# Mutating a nanobody against a tetratricopeptide repeat protein

The target was a tetratricopeptide repeat protein from Pseudomonadota.

Target sequence: MTQGKIADILQARGQLEEALRIRTEELPVYERLGDVRSKAVTQGKIADILQARGQLEEALRIRTEEELPVYERLGDVRELLVCRAKIALNLLARKAPDDRQPANILLCLALAEAQRLGLPEAGQIAQILNHFEMDCGGAPLQPSGTANADQ

Starting nanobody, numbered sequentially along the chain: QVQLQESGGGLVMTGGSLRLSCAVSGRNVVLFLMAWFRQAPGKEREFVSGMNVLTGRTYSADSVKDRFTISRDKTKNTVYLQMNSLKPEDTAVYYCAASVRSRRGSWDSAGGYDYWGQGTQVTVSS

Computed backbone of the complex, before any changes:
Amino acid sequence: MTQGKIADILQARGQLEEALRIRTEELPVYERLGDVRSKAVTQGKIADILQARGQLEEALRIRTEEELPVYERLGDVRELLVCRAKIALNLLARKAPDDRQPANILLCLALAEAQRLGLPEAGQIAQILNHFEMDCGGAPLQPSGTANADQ
Amino acid sequence: QVQLQESGGGLVMTGGSLRLSCAVSGRNVVLFLMAWFRQAPGKEREFVSGMNVLTGRTYSADSVKDRFTISRDKTKNTVYLQMNSLKPEDTAVYYCAASVRSRRGSWDSAGGYDYWGQGTQVTVSS
């Protein structure tokens, strides 16, 4: 544990500076151990803290460049769908109109996977879509079939 | 499905400039990476410059980083390559490429890109 658990509690209590310090100190440990999965998970938690602090661009950089590629390489379907949903929320937090469409697409991909896997995240993602007045009627289908999809 | 269309190639003198454009059309996917590659006769396709289209971060090959700049116009859904101080060695077919995957360390690998344009010829003469 136990520092990761402490950081989770601190973040939930809004003590973002201390949570960030703890998470940042975890990274060299995972790097030295070669634990690419735990490093990516920790990077995602750092991005959550940075986003809560309003550092939206650095959070987005971490999610797209440090975190997501690891889950893609490992084939970690659950972490991948969660990361996609968090990228969508990161984009929406920037309040740029051009970000709405990619956010909608990412949320719909994540919803489809969460539903397919029977995960509780499906309910949460559906609520996010409803809050932003989005739907998946015209949104892309699950990419796992795109290599073999009909023309 | 995504379609990429390059334009802006042509004949230019050594030391001149060109701006290539890549118009992106299609829907239902999020592009994470876009890049320019080039292929000279008898050579393998090589990376020129790329961009994380969500953050705007860019990465260029060492051979062009002081002369070429990749940029994007979100309103026109278009990516550009500004090429300055052109040399005969820059003569090649230039290709626009895009990926629906965000791949660390794969920016310069052609195999990491899912969609390709048809290419536009750039010829730099003495």
């Amino acid at each position: 544990m136990t520092q990761g658990k402490i950081a989770d509690i601190l973040q939930a209590r809004g003590q973002l500076e201390e949570a960030l310090r703890i998470r940042t100190e975890e990274l060299p440990v995972y790097e030295r151990l070669g634990d690419v999965r735990s490093k990516a998970v920790t990077q995602g938690k750092i991005a959550d803290i940075l986003q809560a602090r309003g550092q939206l661009e650095e959070a987005l950089r971490i999610r797209t460049e440090e975190e997501l590629p690891v889950y893609e390489r490992l084939g970690d379907v659950r972490e991948l769908l969660v990361c996609r949903a968090k990228i969508a929320l990161n984009l929406l937090a920037r309040k740029a109109p051009d970000d709405r469409q990619p956010a909608n697409i990412l949320l719909c991909l994540a919803l489809a996977e969460a539903q397919r896997l029977g995960l509780p995240e499906a309910g949460q993602i559906a609520q996010i879509l409803n809050h932003f007045e989005m739907d998946c009627g015209g949104a892309p289908l699950q990419p796992s079939g795109t290599a073999n999809a009909d023309q | 499905q995504v379609q990429l269309q390059e334009s802006g190639g042509g004949l230019v003198m050594t030391g001149g400039s060109l701006r290539l454009s890549c118009a992106v059309s299609g829907r239902n996917v999020v592009l994470f990476l876009m890049a320019w590659f080039r292929q000279a006769p008898g050579k393998e396709r090589e990376f020129v410059s790329g961009m994380n289209v969500l953050t705007g971060r860019t990465y260029s090959a060492d051979s062009v980083k002081d002369r070429f700049t990749i940029s994007r116009d979100k309103t026109k859904n278009t990516v550009y390559l500004q090429m300055n101080s052109l040399k005969p060695e820059d003569t090649a077919v230039y290709y626009c490429a895009a990926s629906v995957r965000s791949r660390r360390g794969s920016w310069d690998s052609a195999g990491g890109y899912d969609y390709w344009g048809q290419g536009t010829q750039v010829t730099v003469s003495s």

All structures and effects on binding described here came from computation, and none was measured in an experiment.

## 1. Asn28 to Trp

Mutating the nanobody's Asn28 to Trp, in CDR1, was predicted to weaken binding greatly. The asparagine had only grazed the target's Ile105 and Ala139, and with tryptophan the complex could not be modelled reliably. A bulky indole may not fit at this edge of the site. The starting design remained the incumbent, the best design so far.

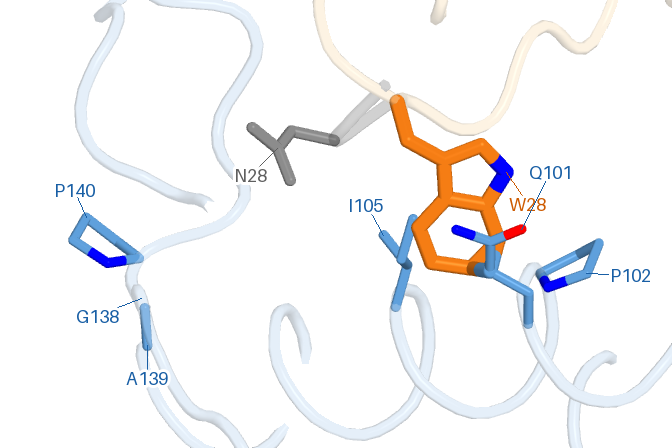
Asn28 to Trp near the target's Pro102, Ile105 and Ala139, with the old side chain gray, the new one orange and target residues blue. Only one of the repeated predictions is pictured each time, with dashes for its possible hydrogen bonds; the text goes by what most predictions agree on, which may be fewer bonds.

## 2. Arg27 to Leu, Phe32 to His, Arg57 to Trp

This variant scored far below the incumbent and had no dependable binding pose. Arg27 in CDR1 had made no lasting contact, but nearby Phe32 had rested against the target's Thr64, Leu68 and Leu106, a largely nonpolar surface less suited to histidine. In CDR2, Arg57 had formed a salt bridge with the target's Glu65, which tryptophan cannot do. Either loss could have mattered.

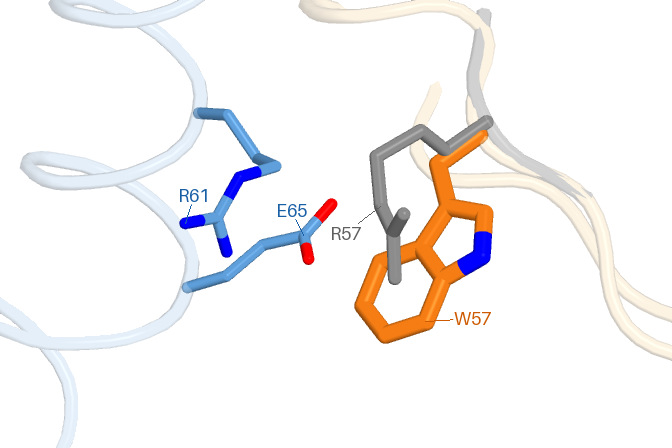
Arg57 to Trp, overlaid on the earlier pose, beside the target's Arg61 and Glu65.

## 3. Arg27 to Ala, Val30 to Ile, Arg104 to Gly

Computed binding went down sharply, and the placement of the nanobody became uncertain. Val30 in CDR1 had nestled against the target's Pro102, Ile105 and Leu106, where an extra carbon might cause crowding. Glycine at CDR3 position 104 removed the side chain that touched the target's Pro69 and paired with its Glu66. Neither mutation could be blamed separately, nor could the one at the noncontacting Arg27.

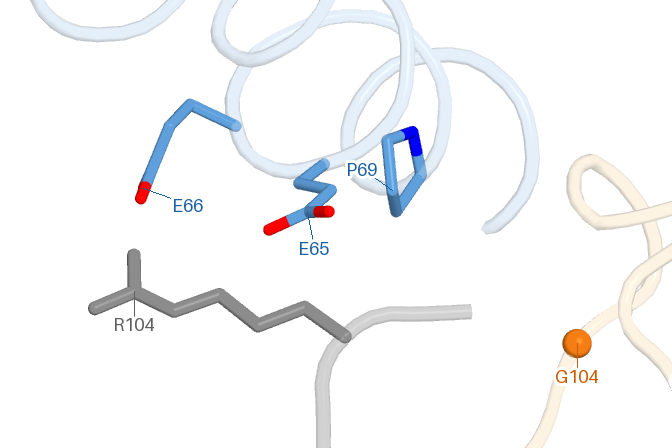
Arg104 to Gly, overlaid on the earlier pose, with the target's Glu65, Glu66 and Pro69.

## 4. Arg27 to Lys, Asn52 to Gly, Arg57 to Ser

Together these mutations were predicted to weaken binding severely, and no trustworthy pose emerged. Lysine kept the charge at position 27, away from the contacts. The CDR2 mutations removed both Asn52, which had hydrogen-bonded to the target's Thr64 and Glu65, and Arg57, the salt-bridge partner of that same glutamate. Stripping these partners from Glu65 was a plausible cause.

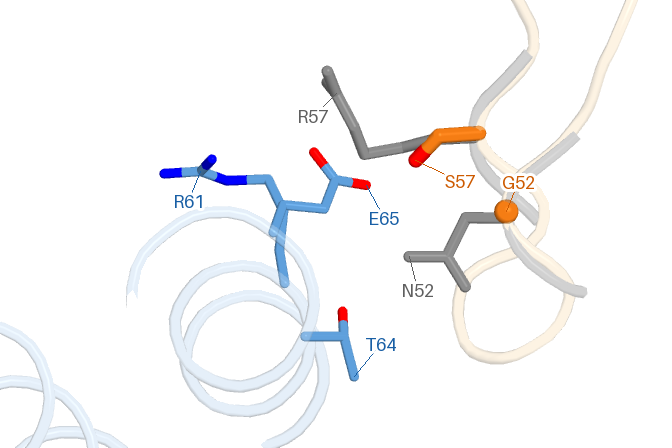
Arg57 to Ser and Asn52 to Gly, overlaid on the earlier pose, near the target's Arg61, Thr64 and Glu65.

## 5. Arg101 to Gly

This CDR3 variant scored about level with the incumbent and was not kept. Arginine had leaned on the target's Glu72, whereas glycine only brushed Leu68 and Glu72. The nanobody also lost the hydrogen bonds from Ser102 and the salt bridge from Arg104, while its Phe32 reached the target's Ile87. Either those polar contacts were worth little or the new nonpolar one offset them.

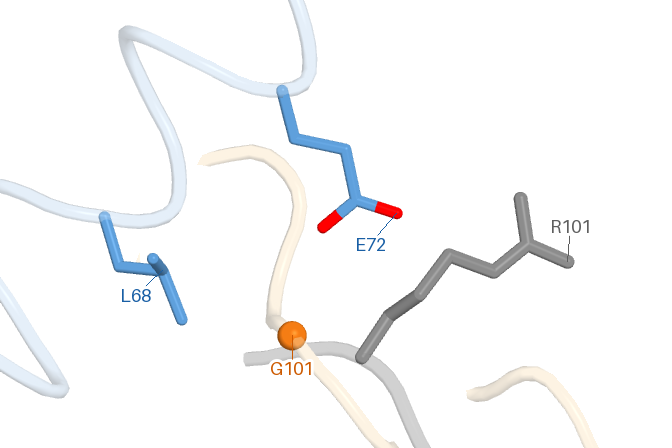
Arg101 to Gly beside the target's Leu68 and Glu72.

## 6. Ser102 to Asn

With asparagine at this CDR3 position, computed binding went down. Ser102 had donated a hydrogen bond to the backbone of the target's Thr64 and used its own backbone to bond with Glu72. Asparagine kept the Thr64 bond and touched the target's Pro69, but lost the Glu72 bond. A larger polar group may have been awkward against this helix.

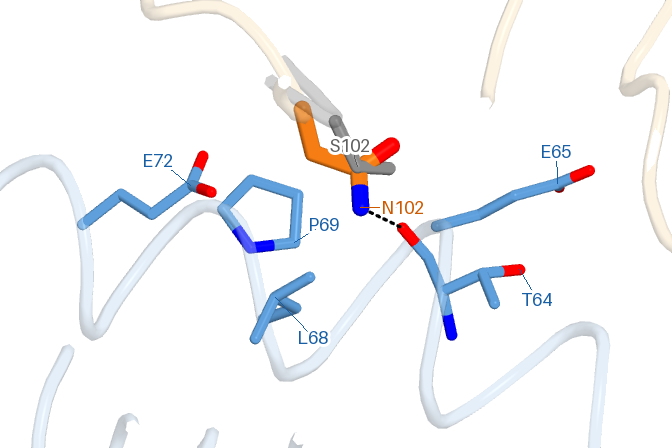
Ser102 to Asn among the target's Thr64, Pro69 and Glu72.

## 7. Asn28 to Thr

The threonine variant scored below the incumbent. Its contacts were as faint as asparagine's, now with the target's Ile105 and Leu141, but the pose shifted and the nanobody's Arg57 no longer lay against the target's Arg61. Since both replacements at position 28 had fared poorly, asparagine may have helped shape CDR1, a role its sparse contacts would not reveal.

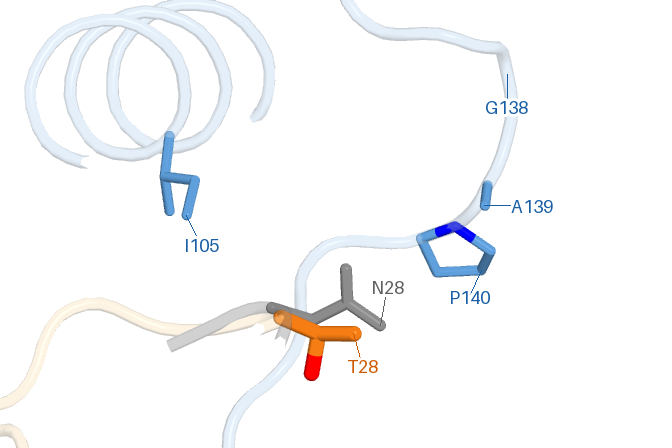
Asn28 to Thr near the target's Ile105, Ala139 and Pro140.

## 8. Ser102 to Arg

Arginine here was predicted to weaken binding substantially. The small serine had bonded to the target's Thr64 and Glu72, while this variant gave no credible complex to inspect. Nearby target glutamates might seem to invite a positive charge, but a charged group needs the right geometry to repay the cost of shedding water, and this position may not have offered it.

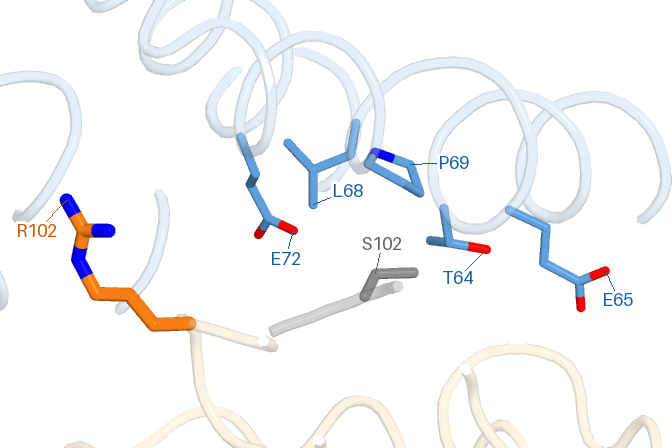
Ser102 to Arg, overlaid on the earlier pose, with the target's Thr64, Glu65 and Glu72.

## 9. Ser102 to Gly

Computed binding was essentially unchanged, so the incumbent stayed. Glycine gave up serine's hydrogen bonds and merely skimmed the target's Leu68 and Glu72. The nanobody's Arg101 also left Glu72, and its Arg104 lost the salt bridge to the target's Glu66. These bonds therefore seemed dispensable, and the lost Glu72 bond alone was unlikely to explain the asparagine result.

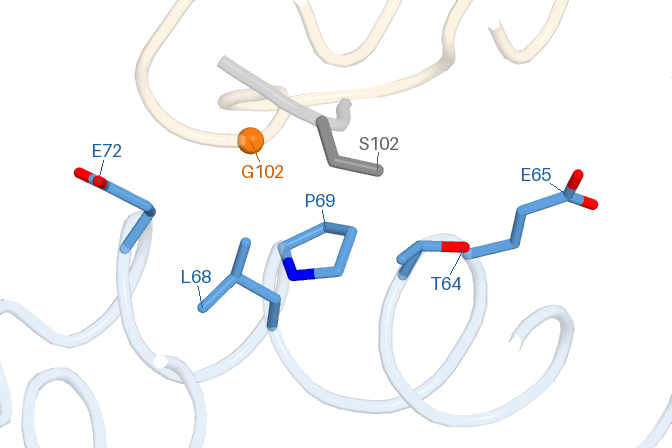
Ser102 to Gly next to the target's Thr64, Leu68 and Glu72.

## 10. Leu54 to Tyr, Arg101 to Lys, Arg104 to Lys

The combination scored well below the incumbent, with no pose that could be trusted. Leu54 in CDR2 had hydrogen-bonded through its backbone to the target's Arg94, and a larger ring might have displaced that backbone. The lysines preserved the charges near the target's Glu72 and Glu66, though with shorter reach. Tyrosine was a reasonable suspect, but it was not tested alone.

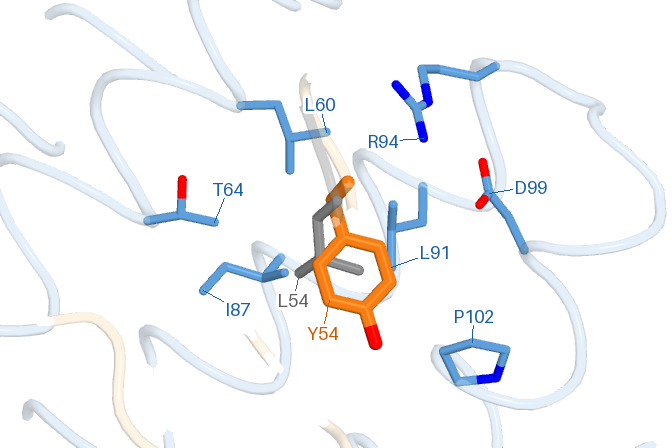
Leu54 to Tyr among the target's Leu60, Ile87, Leu91 and Arg94.

## 11. Ser102 to Phe

Phenylalanine was predicted to strengthen binding, and this variant became the incumbent. Serine's hydrogen bonds to the target's Thr64 and Glu72 gave way to a ring lying against Glu65, and the nanobody's Phe32 gained contact with the target's Ile87. Glutamate has a nonpolar stem that a ring can cover. Given the asparagine and arginine results, added bulk at position 102 seemed useful when it was hydrophobic.

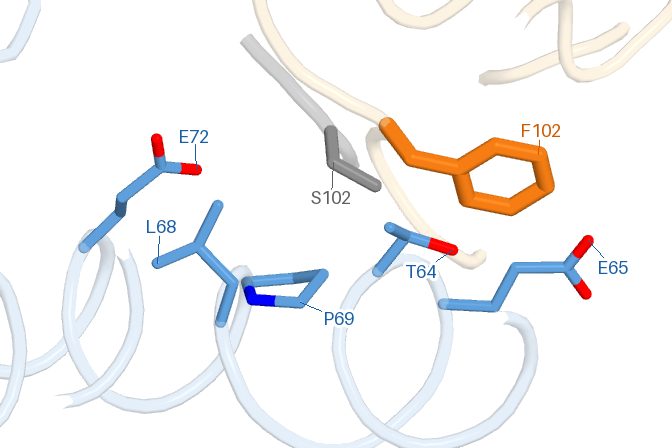
Ser102 to Phe with the target's Thr64, Glu65 and Pro69.

## 12. Thr55 to Asp, Phe102 to Tyr, Arg104 to Trp

Computed binding fell steeply from the new incumbent, leaving the pose unresolved. Thr55 in CDR2 had sat against the target's Leu60 and Arg61, so aspartate risked burying a charge beside a leucine. Tyrosine added a hydroxyl to the ring on the target's Glu65, and tryptophan could not keep Arg104's salt bridge with Glu66. Their separate effects remained unknown.

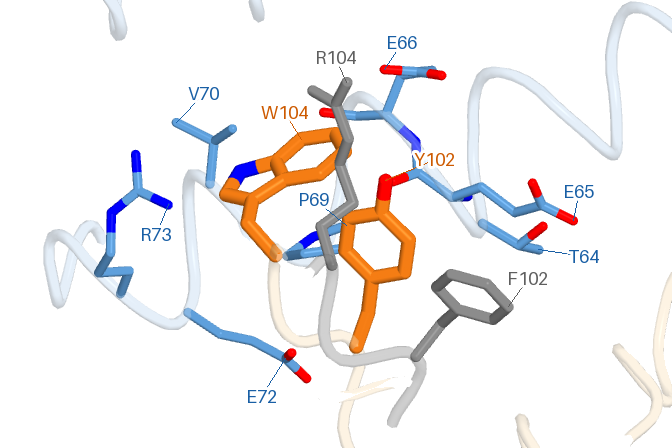
Phe102 to Tyr and Arg104 to Trp, overlaid on the earlier pose, near the target's Glu65, Glu66 and Pro69.

## 13. Arg57 to Gln

This single mutation scored far below the incumbent. Arginine had lain along the target's Arg61 and formed a salt bridge with Glu65, but glutamine hardly reached Glu65, and the nanobody shifted. The long, positive side chain apparently mattered despite the like charge on Arg61. That also fitted variants 2 and 4, which had both removed it.

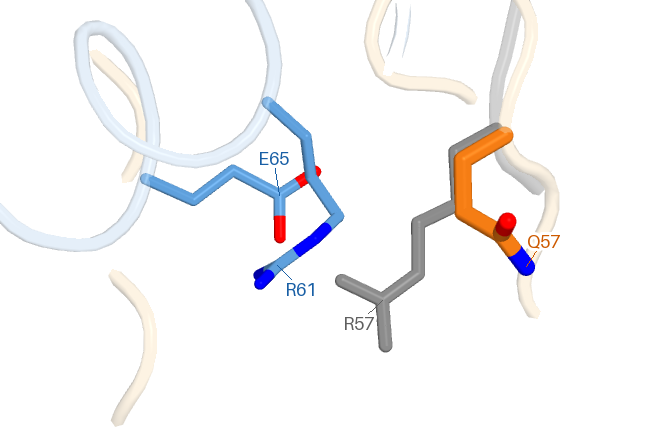
Arg57 to Gln beside the target's Arg61 and Glu65.

## 14. Ala110 to Pro

Proline in this part of CDR3 left computed binding about where it was and was not carried forward. Neither residue made a persistent contact with the target. The nanobody's Phe32 lost touch with the target's Ile87 at no clear cost, suggesting that this contact was not the main source of the gain in variant 11.

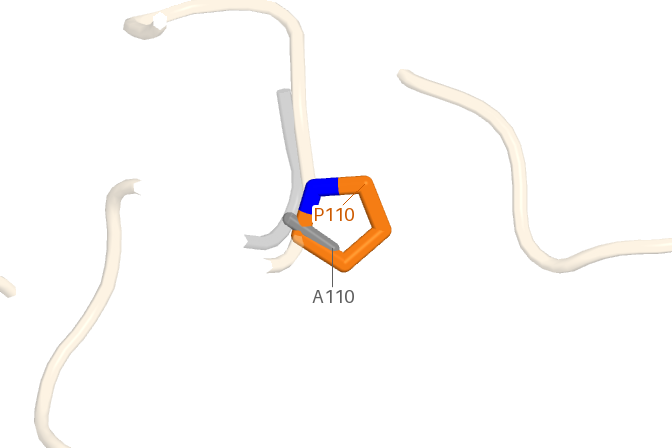
Ala110 to Pro, with no target residue near enough to be drawn.

## 15. Leu54 to Asp

A large drop in computed binding followed, and the variant found no convincing position on the target. Leucine's hydrogen bond to the target's Arg94 had come from the backbone, which aspartate also has, so the side chain was the likelier problem. Its surroundings included the target's Leu60, Ile87 and Leu91, an unfavorable setting for a carboxylate.

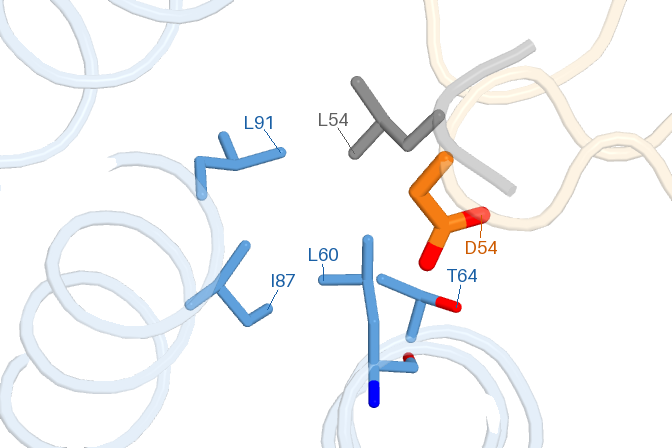
Leu54 to Asp, overlaid on the earlier pose, near the target's Leu60, Ile87 and Leu91.

## 16. Asn52 to Arg

The arginine variant scored above the incumbent and replaced it. Asparagine's hydrogen bonds to the target's Thr64 and Glu65 were exchanged for close contact and a salt bridge with Glu65, which Arg57 also engaged. The nanobody's Leu54 now met the target's Leu91, and its Phe102 met Pro69. Meanwhile Phe32 lost the target's Ile87, and the nanobody's Tyr59 lost a hydrogen bond to Glu65. The charge pairing and new packing probably outweighed those losses.

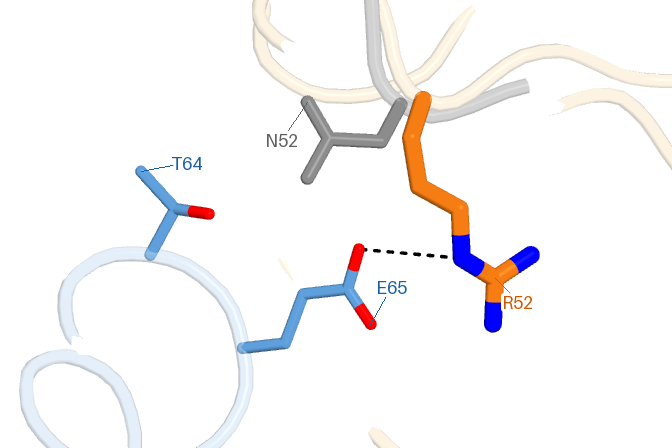
Asn52 to Arg next to the target's Thr64 and Glu65.

## 17. Phe102 to Ala, Gly105 to Asp, Ser109 to Leu

Computed binding went up with these CDR3 mutations, and all three were carried forward. Phenylalanine had covered the target's Glu65 and Pro69, whereas alanine tucked against Thr64, Leu68 and Pro69 and restored the backbone hydrogen bond to Glu72. The nanobody's Arg104 gained contact with the target's Glu65. A small nonpolar residue may have let the loop settle closer. Positions 105 and 109 had no stable target contact before or after, but could have influenced loop shape, so alanine could not take sole credit.

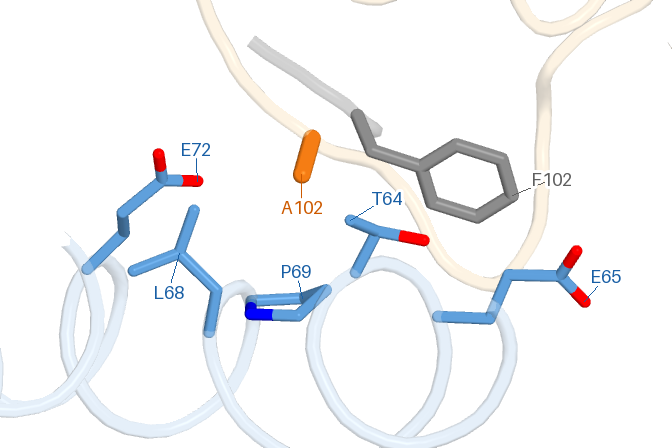
Phe102 to Ala among the target's Thr64, Leu68, Pro69 and Glu72.

## 18. Phe32 to Trp

Tryptophan was predicted to weaken binding markedly, and the incumbent stood. Phenylalanine had fitted against the target's Thr64 and Leu68, but the larger ring held no consistent contact. The pose moved, separating the nanobody's Lys74, Arg101 and Ala102 from the target's Asp98, Glu72 and Pro69, respectively. The site probably lacked room for an indole.

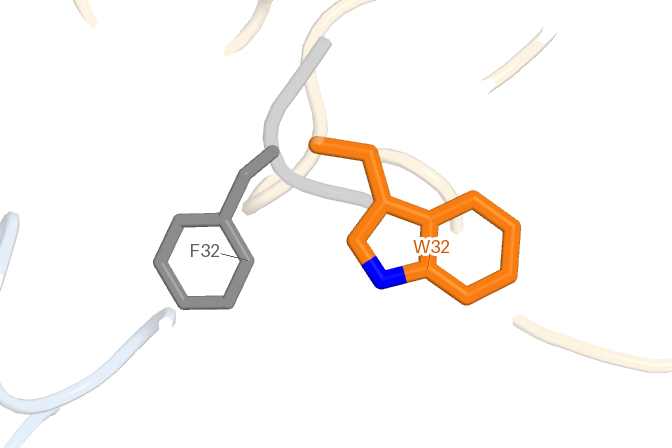
Phe32 to Trp, with the old binder overlaid on the new pose and no target residue close enough to be drawn.

## The best design and what the target favors

Variant 17 was the best overall and scored far above the start, with a confidently predicted interface. Its net mutations were Asn52 to Arg, Ser102 to Ala, Gly105 to Asp and Ser109 to Leu.

Final sequence: QVQLQESGGGLVMTGGSLRLSCAVSGRNVVLFLMAWFRQAPGKEREFVSGMRVLTGRTYSADSVKDRFTISRDKTKNTVYLQMNSLKPEDTAVYYCAASVRARRDSWDLAGGYDYWGQGTQVTVSS

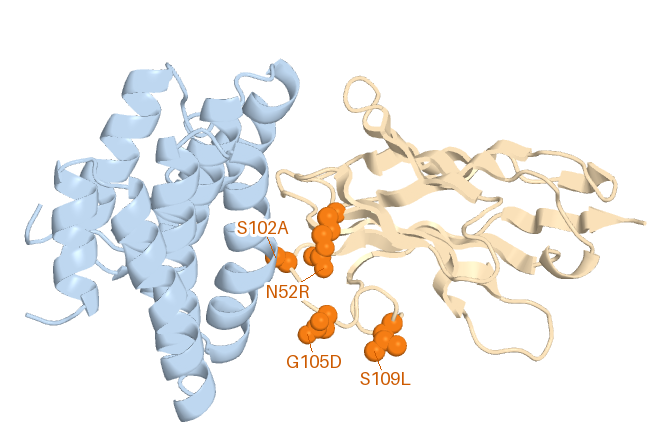
The final complex, with the target pale blue, the nanobody pale orange and side chains that differ from the start as orange spheres.

The predictions favored long, positive side chains around the target's Glu65, supplied by the nanobody's Arg52 and Arg57 and each supported by a single mutation. Its Arg104 paired with the target's Glu66, although that bridge and the Arg101 side chain could be lost at little computed cost in the starting design.

They also favored closely fitted nonpolar residues: the nanobody's Phe32 on the target's Thr64 and Leu68, and its Leu54 on Leu91 and Pro102, with a backbone bond to Arg94. Val30 and Thr55 covered further hydrophobic target surface, though neither was mutated alone. Nanobody position 102 did best with phenylalanine or, alongside two other mutations, alanine, and position 28 did best as asparagine.

The changes to avoid, by these predictions, were tryptophan at nanobody position 28 or 32, threonine at 28, a negative charge at 54, loss of the arginine at 57, and larger polar or charged side chains at 102.